# Redesigning a nanobody against a RidA family protein

The target is a RidA family protein from Pseudomonadota.

Target sequence: MTLTTKVKISSGGAYESVFGYSRAVKADNQLHISGTCATPDFEKADAYEQTKSIMNTIASVIQQADMEMEDVVRTVVYVRDINDAEKVAKAHLETFGTIRPASTIVQVDSMLRTWQRVEIETYAIR

Starting nanobody, numbered sequentially along the chain: EVQLVESGGGLVQPGRSLTLSCAASGFDDDDNDMGWYRQAPGKQRELVALIIIGLTDYADSVKGRFTISRDNAKNSIYLQMNSLRPEDTALYYCAKLRPDEFTPPEYAAAYWGQGTQVTVSS

Every structure and binding effect described here is computed, not measured.

## Round 1: I53→F/E101→P/F102→L

Binder I53, in CDR2, rests against target Y15 and L112. In CDR3, E101 forms a salt bridge with target R23, touches Y15 and hydrogen-bonds through its backbone to S11 and G13, while F102 lies against target S11, T39 and T57.

Together, the replacements diminish predicted binding, so the starting design stays. The complex cannot be modelled reliably, but proline lacks both the charge and the backbone NH of glutamate, a plausible cost.

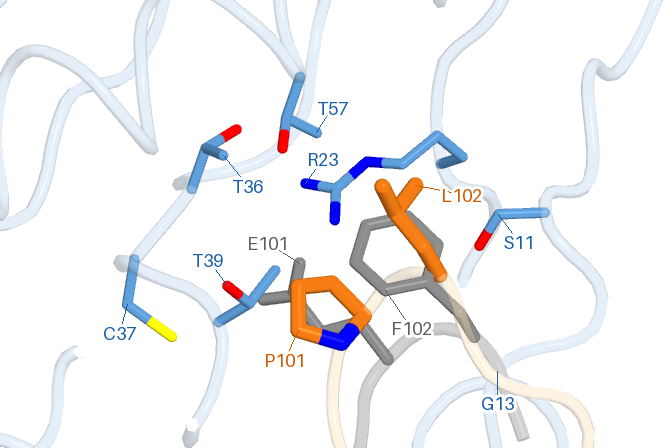
E101→P/F102→L near target S11, G13, R23 and T57, with old side chains in gray, new ones in orange and target residues in blue. Throughout, dashed lines are the polar contacts of just the one model drawn; the description keeps to bonds found in a majority of the models.

## Round 2: D30→L/L55→W/T103→N

Binder D30 grazes target T114, binder L55 sits against target V18 and F19, and binder T103 shares a backbone hydrogen bond with target A14.

The nanobody ends up binding worse in the prediction, and the replacements are dropped. No dependable bound structure emerges, so contacts cannot explain the loss.

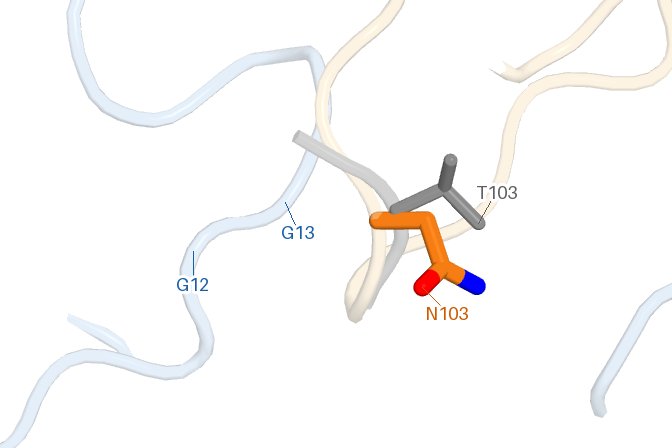
T103→N beside target G12 and G13.

## Round 3: I53→F/P99→G/T103→V

Binder I53 and P99 both lean on target Y15, with I53 also reaching L112. Binder T103 has its backbone bond to target A14.

These replacements are predicted to render the nanobody far more potent at binding, and all are carried forward. F53 lies against target L112, while G99 and V103 only skim the surface. Binder D31 loses its close fit against target R113, but binder D33 now touches and hydrogen-bonds to target Y15, and binder I52 reaches target F19. Removing the proline ring may let Y15 settle against D33, though no replacement can be credited alone.

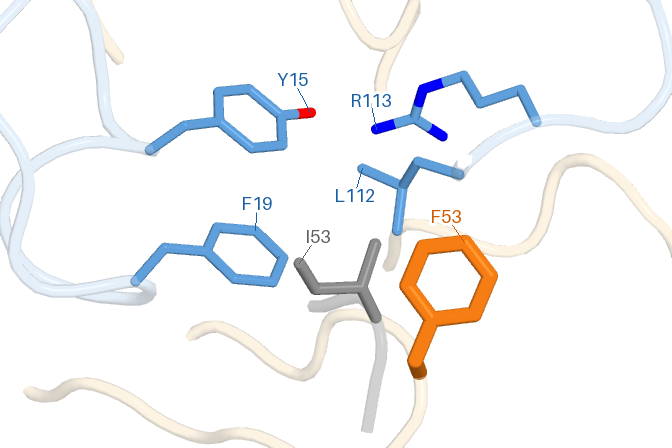
I53→F among target Y15, F19, L112 and R113.

## Round 4: F53→Y/P105→D

Binder F53 contacts target L112, and binder P105 covers target G13 and A14.

The variant is expected to stick less well than the best design so far and is set aside. Y53 hydrogen-bonds to the target backbone at L112, and D105 does so at A14 but no longer covers G13. Polar groups must shed water to enter an interface, and these bonds may not repay that cost.

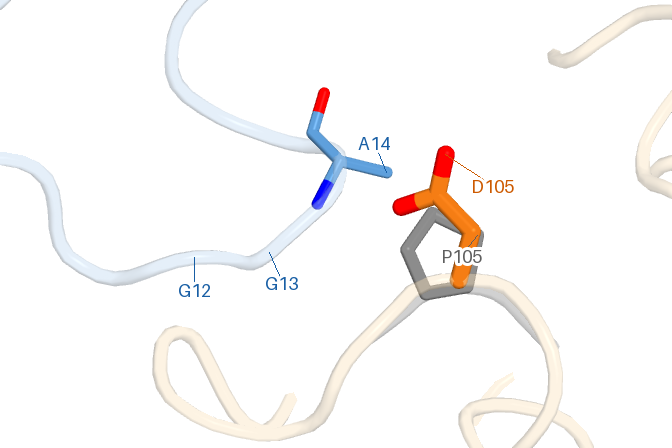
P105→D beside target G12, G13 and A14.

## Round 5: F53→V/G99→P

Here a smaller side chain is examined in place of binder F53, which touches target L112. Proline also returns in place of G99, which skims target Y15, P40 and R113.

Predicted binding is greatly diminished, and the round 3 design stays. V53 hardly reaches L112. P99 again leans on Y15, while the contacts of binder D33 with Y15 and binder I52 with target F19 disappear. This reversal of round 3 suggests that a ring at 53, free space at 99, or both are important.

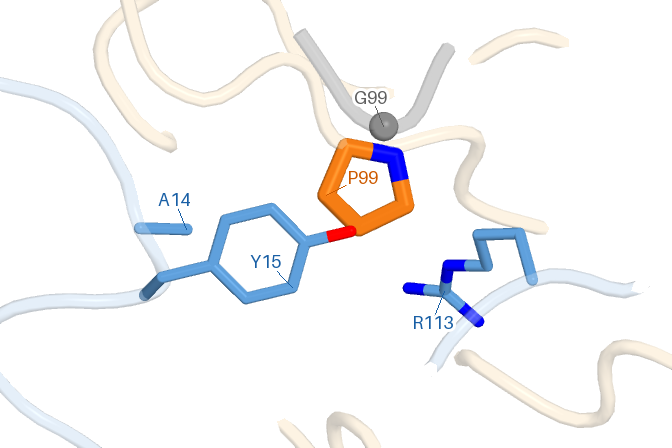
G99→P near target A14, Y15 and R113.

## Round 6: I52→L/F53→H/R98→G

Binder I52 nestles against target Y15, V18 and F19. Binder F53 meets target L112, and binder R98 only brushes target P40.

With this set, the modelled nanobody ends up binding worse, and nothing is kept. L52 exchanges target F19 for A14, H53 hydrogen-bonds to target Y15 and the L112 backbone, and G98 stays peripheral. Binder D31 trades its salt bridge with target R113 for hydrogen bonds to T114, and binder E101 approaches the like-charged target E16. Histidine may be too polar for this largely hydrophobic spot, although the other replacements could contribute.

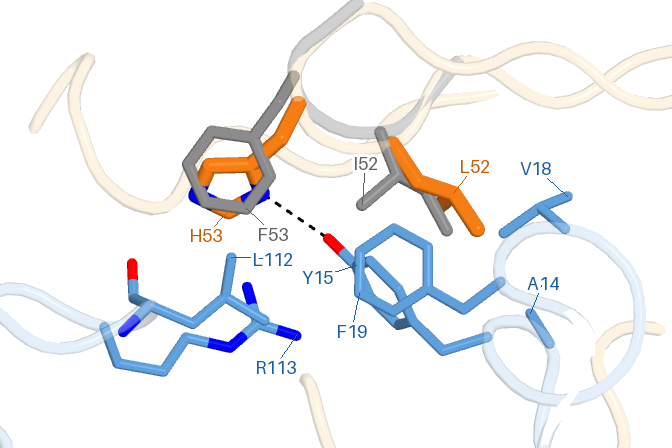
I52→L/F53→H among target A14, Y15, V18, F19, L112 and R113.

## Round 7: E101→P/F102→L

Binder E101 pairs with target R23 and hydrogen-bonds to S11, G13 and Y21. Binder F102 presses against target S11, R23 and T57.

The computation suggests that this pair renders the nanobody far less potent at binding, so it is discarded. P101 keeps the backbone bond to S11 and touches target Y15, but loses the salt bridge and the bonds to G13 and Y21. L102 gives up S11. Losing glutamate's polar network is a likely cause, consistent with round 1, though the two replacements are not tested apart.

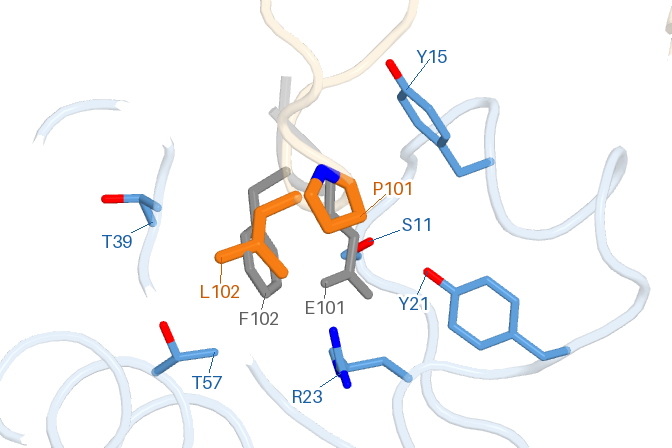
E101→P/F102→L near target S11, Y15, Y21, R23 and T57.

## Round 8: D29→F/I52→L

Binder D29, in CDR1, makes no lasting contact with the target. Binder I52 touches target Y15, V18 and F19.

The nanobody bearing both replacements is predicted to stick better and becomes the best design so far. F29 also finds no stable partner, while L52 fits against target A14, Y15 and V18. Binder D31 exchanges its salt bridge with target R113 for hydrogen bonds to R113 and T114. Leucine may help the neighbouring loops settle, but it also appears in the losing set of round 6, and an indirect effect of F29 remains possible.

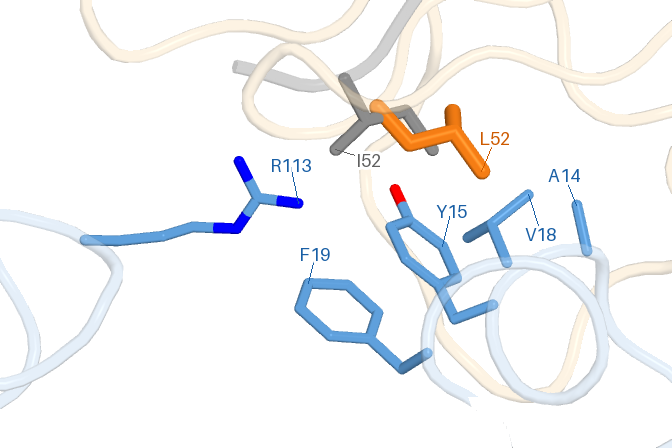
I52→L among target A14, Y15, V18 and F19.

## Round 9: F53→A/F102→G

Binder F53 now sits among target Y15, F19, L112 and R113, and binder F102 lies against target S11, R23 and T57.

Removing both rings diminishes computed binding, and the round 8 design stays. A53 retains only F19, G102 merely grazes target S11 and G13, and binder D31 loses its backbone bond to R113. The smaller residues probably leave surface uncovered that the rings bury.

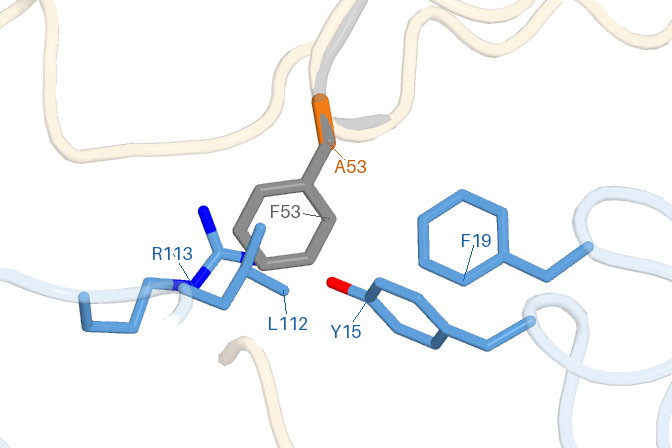
F53→A among target Y15, F19, L112 and R113.

## Round 10: L55→I/G99→A

Binder L55 rests on target V18 and F19, while binder G99 lightly touches target Y15, P40 and R113.

As for this pair, the nanobody ends up with weaker predicted binding, and neither is kept. Both new residues have the same partners as before. Binder D57 loses contact with V18, and binder R98 gains a salt bridge to target D41. These contacts do not clearly explain the decline.

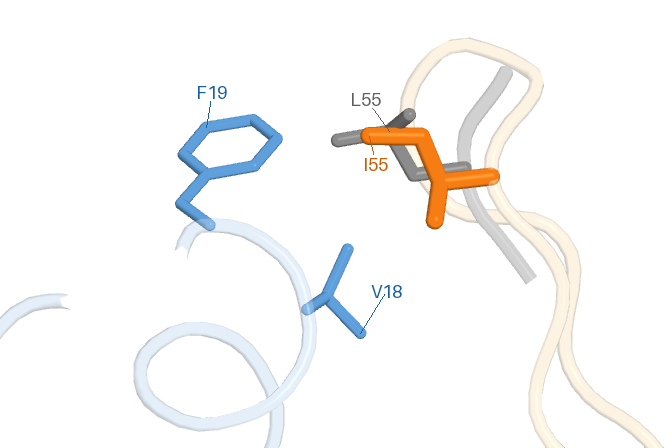
L55→I beside target V18 and F19.

## Round 11: G99→F/V103→H

Both binder residues make only glancing contact, G99 with target Y15, P40 and R113, and V103 with target G12, G13 and A14.

The replacements are expected to make the nanobody far less potent at binding and are dropped. F99 presses on Y15 and R113, while H103 remains marginal. Binder E101 moves away from the like-charged target E16, but loses its close fit with target S11, as binder F102 does with target R23. The added bulk may push CDR3 off more valuable contacts.

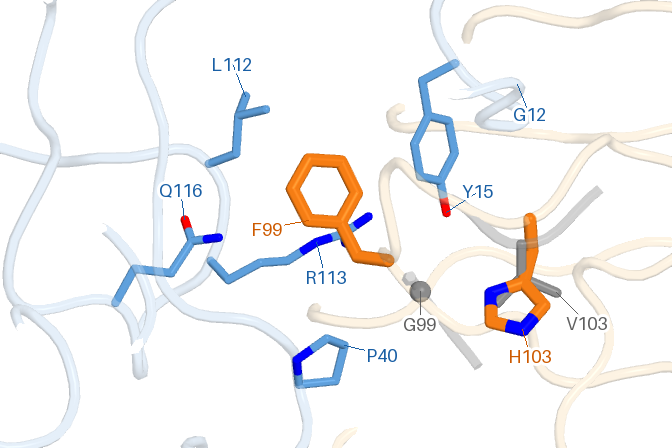
G99→F/V103→H near target G12, Y15, P40 and R113.

## Round 12: N32→L/D57→F

Binder N32 just reaches target R113. Binder D57 hydrogen-bonds to target S17 and touches V18.

In the prediction, this variant sticks far worse than the best design so far, which stays. L32 has no persistent contact, and F57 lies against S17 and V18 without the hydrogen bond. Binder D31 loses its bonds to target R113 and the T114 backbone, and binder L52 leaves target A14. Added hydrophobic surface seems a poor substitute for these interactions.

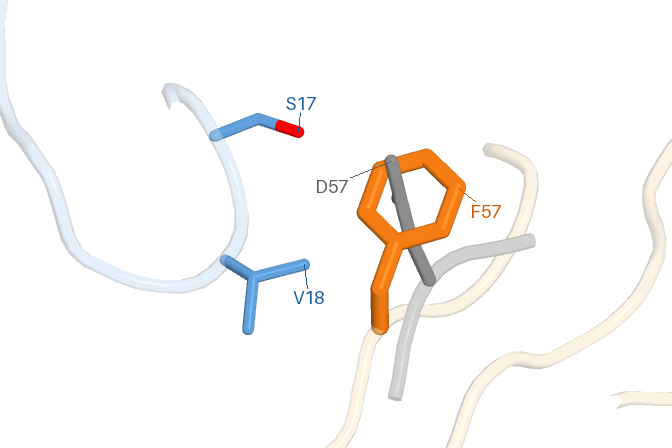
D57→F beside target S17 and V18.

## Round 13: N32→E/D33→E/F102→T

Binder N32 brushes target R113, while binder D33 forms a salt bridge with it and hydrogen-bonds to target Y15. Binder F102 covers target S11, R23 and T57.

Predicted binding is sharply diminished by this set, which is discarded. The bound arrangement is too uncertain to interpret. Glutamate keeps the charge at 33 but may be too long for the same geometry, and losing the ring at 102 could also matter.

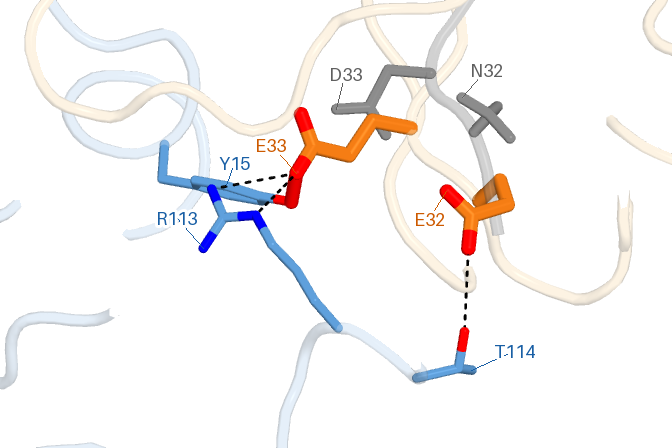
N32→E/D33→E near target Y15, R113 and T114.

## Round 14: D31→Q/N32→Q/F53→E

Binder D31 hydrogen-bonds to target R113 and T114, with binder N32 at the edge of R113. Binder F53 contacts target Y15, F19, L112 and R113.

The nanobody ends up binding far worse in the model, so the round 8 design stays. Q31 loses the hydrogen bonds, and Q32 has no steady partner. E53 keeps F19 and L112 and forms a salt bridge with R113, but leaves Y15. The new charge pair apparently cannot offset the lost bonds and the cost of placing a carboxylate among hydrophobic groups.

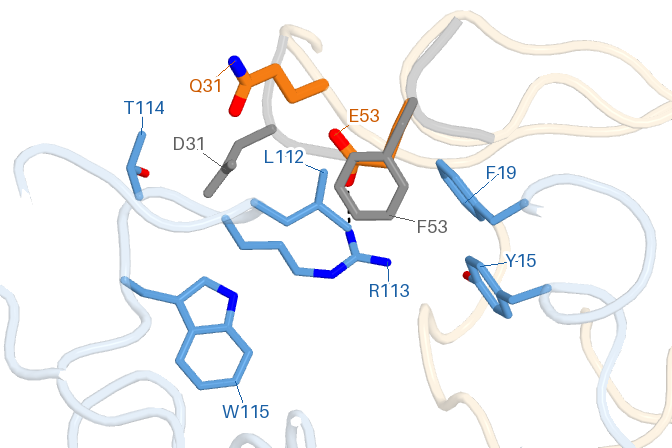
D31→Q/F53→E among target Y15, F19, L112, R113 and T114.

## Round 15: D33→S/L52→F

Binder D33 links target Y15 and R113, and binder L52 fits against target A14, Y15 and V18.

The pair is predicted to leave the nanobody far less potent at binding and is not kept. S33 preserves the hydrogen bond to Y15 but cannot form the salt bridge, and F52 contacts target Y15, F19 and L112. Binder G99 gains a backbone bond to R113, while binder D31 loses much of its hold on target R113 and T114. The missing charge, crowding by the new ring, or both may be responsible.

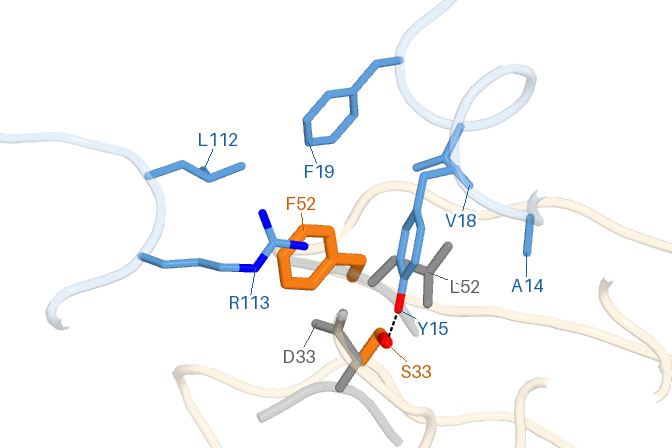
D33→S/L52→F among target A14, Y15, V18, F19, L112 and R113.

## Round 16: D31→M/G99→Y/V103→T

Binder D31 holds target R113 and T114. Binder G99 skims target Y15, P40 and R113, and binder V103 skims target G12 to A14.

The nanobody bearing these replacements is computed to stick far worse than the best design so far and is set aside. M31 keeps only the backbone bond to R113, and T103 stays peripheral. Y99 leans on Y15 and R113, and binder R98 settles on P40, but binder F53 loses Y15. Methionine cannot reproduce aspartate's bonds to T114, and a ring at 99 may again disturb its neighbours.

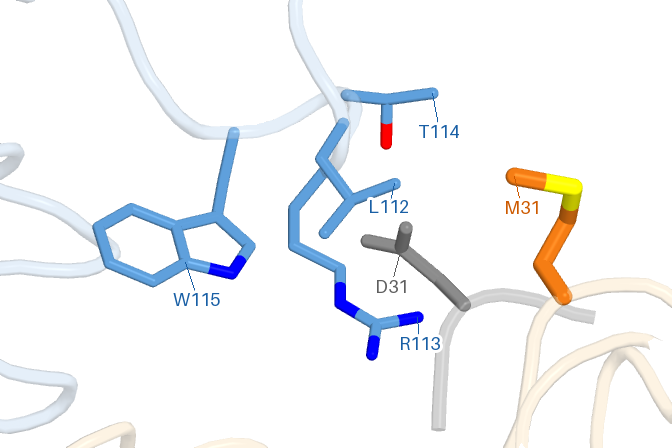
D31→M near target L112, R113, T114 and W115.

## What this target wants from a binder

The best design overall comes from round 8. It carries D29→F/I52→L/I53→F/P99→G/T103→V and is predicted to bind far better than the starting nanobody, with moderate confidence in the modelled interface.

Final sequence: EVQLVESGGGLVQPGRSLTLSCAASGFDFDDNDMGWYRQAPGKQRELVALILFGLTDYADSVKGRFTISRDNAKNSIYLQMNSLRPEDTALYYCAKLRGDEFVPPEYAAAYWGQGTQVTVSS

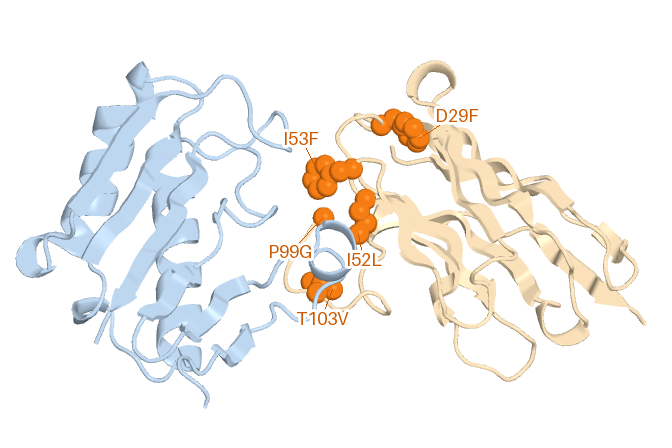
The final complex, with the target in pale blue, the binder in pale orange and side chains that differ from the start as orange spheres.

Because replacements always come in groups, preferences at single positions are inferences. The predictions favor a hydrophobic CDR2, with binder L52, F53 and L55 covering target Y15, V18, F19 and L112. Designs with smaller or more polar residues at 53 all fare worse.

Around that patch, they favor acidic side chains with specific partners: binder D31 for target T114, D33 for target Y15 and R113, D57 for target S17, and E101 for target Y21 and R23. In CDR3, they also favor glycine at 99, phenylalanine at 102 against target S11, R23 and T57, and proline at 105 over target G13 and A14. Binder F29 and V103 have no clear role in the contacts.

The predictions argue against adding a side chain at binder position 99, removing the rings at 53 and 102, or giving up the acidic anchors. They also caution against trading hydrophobic contact for a new hydrogen bond or salt bridge, since several designs gain one and still lose predicted affinity.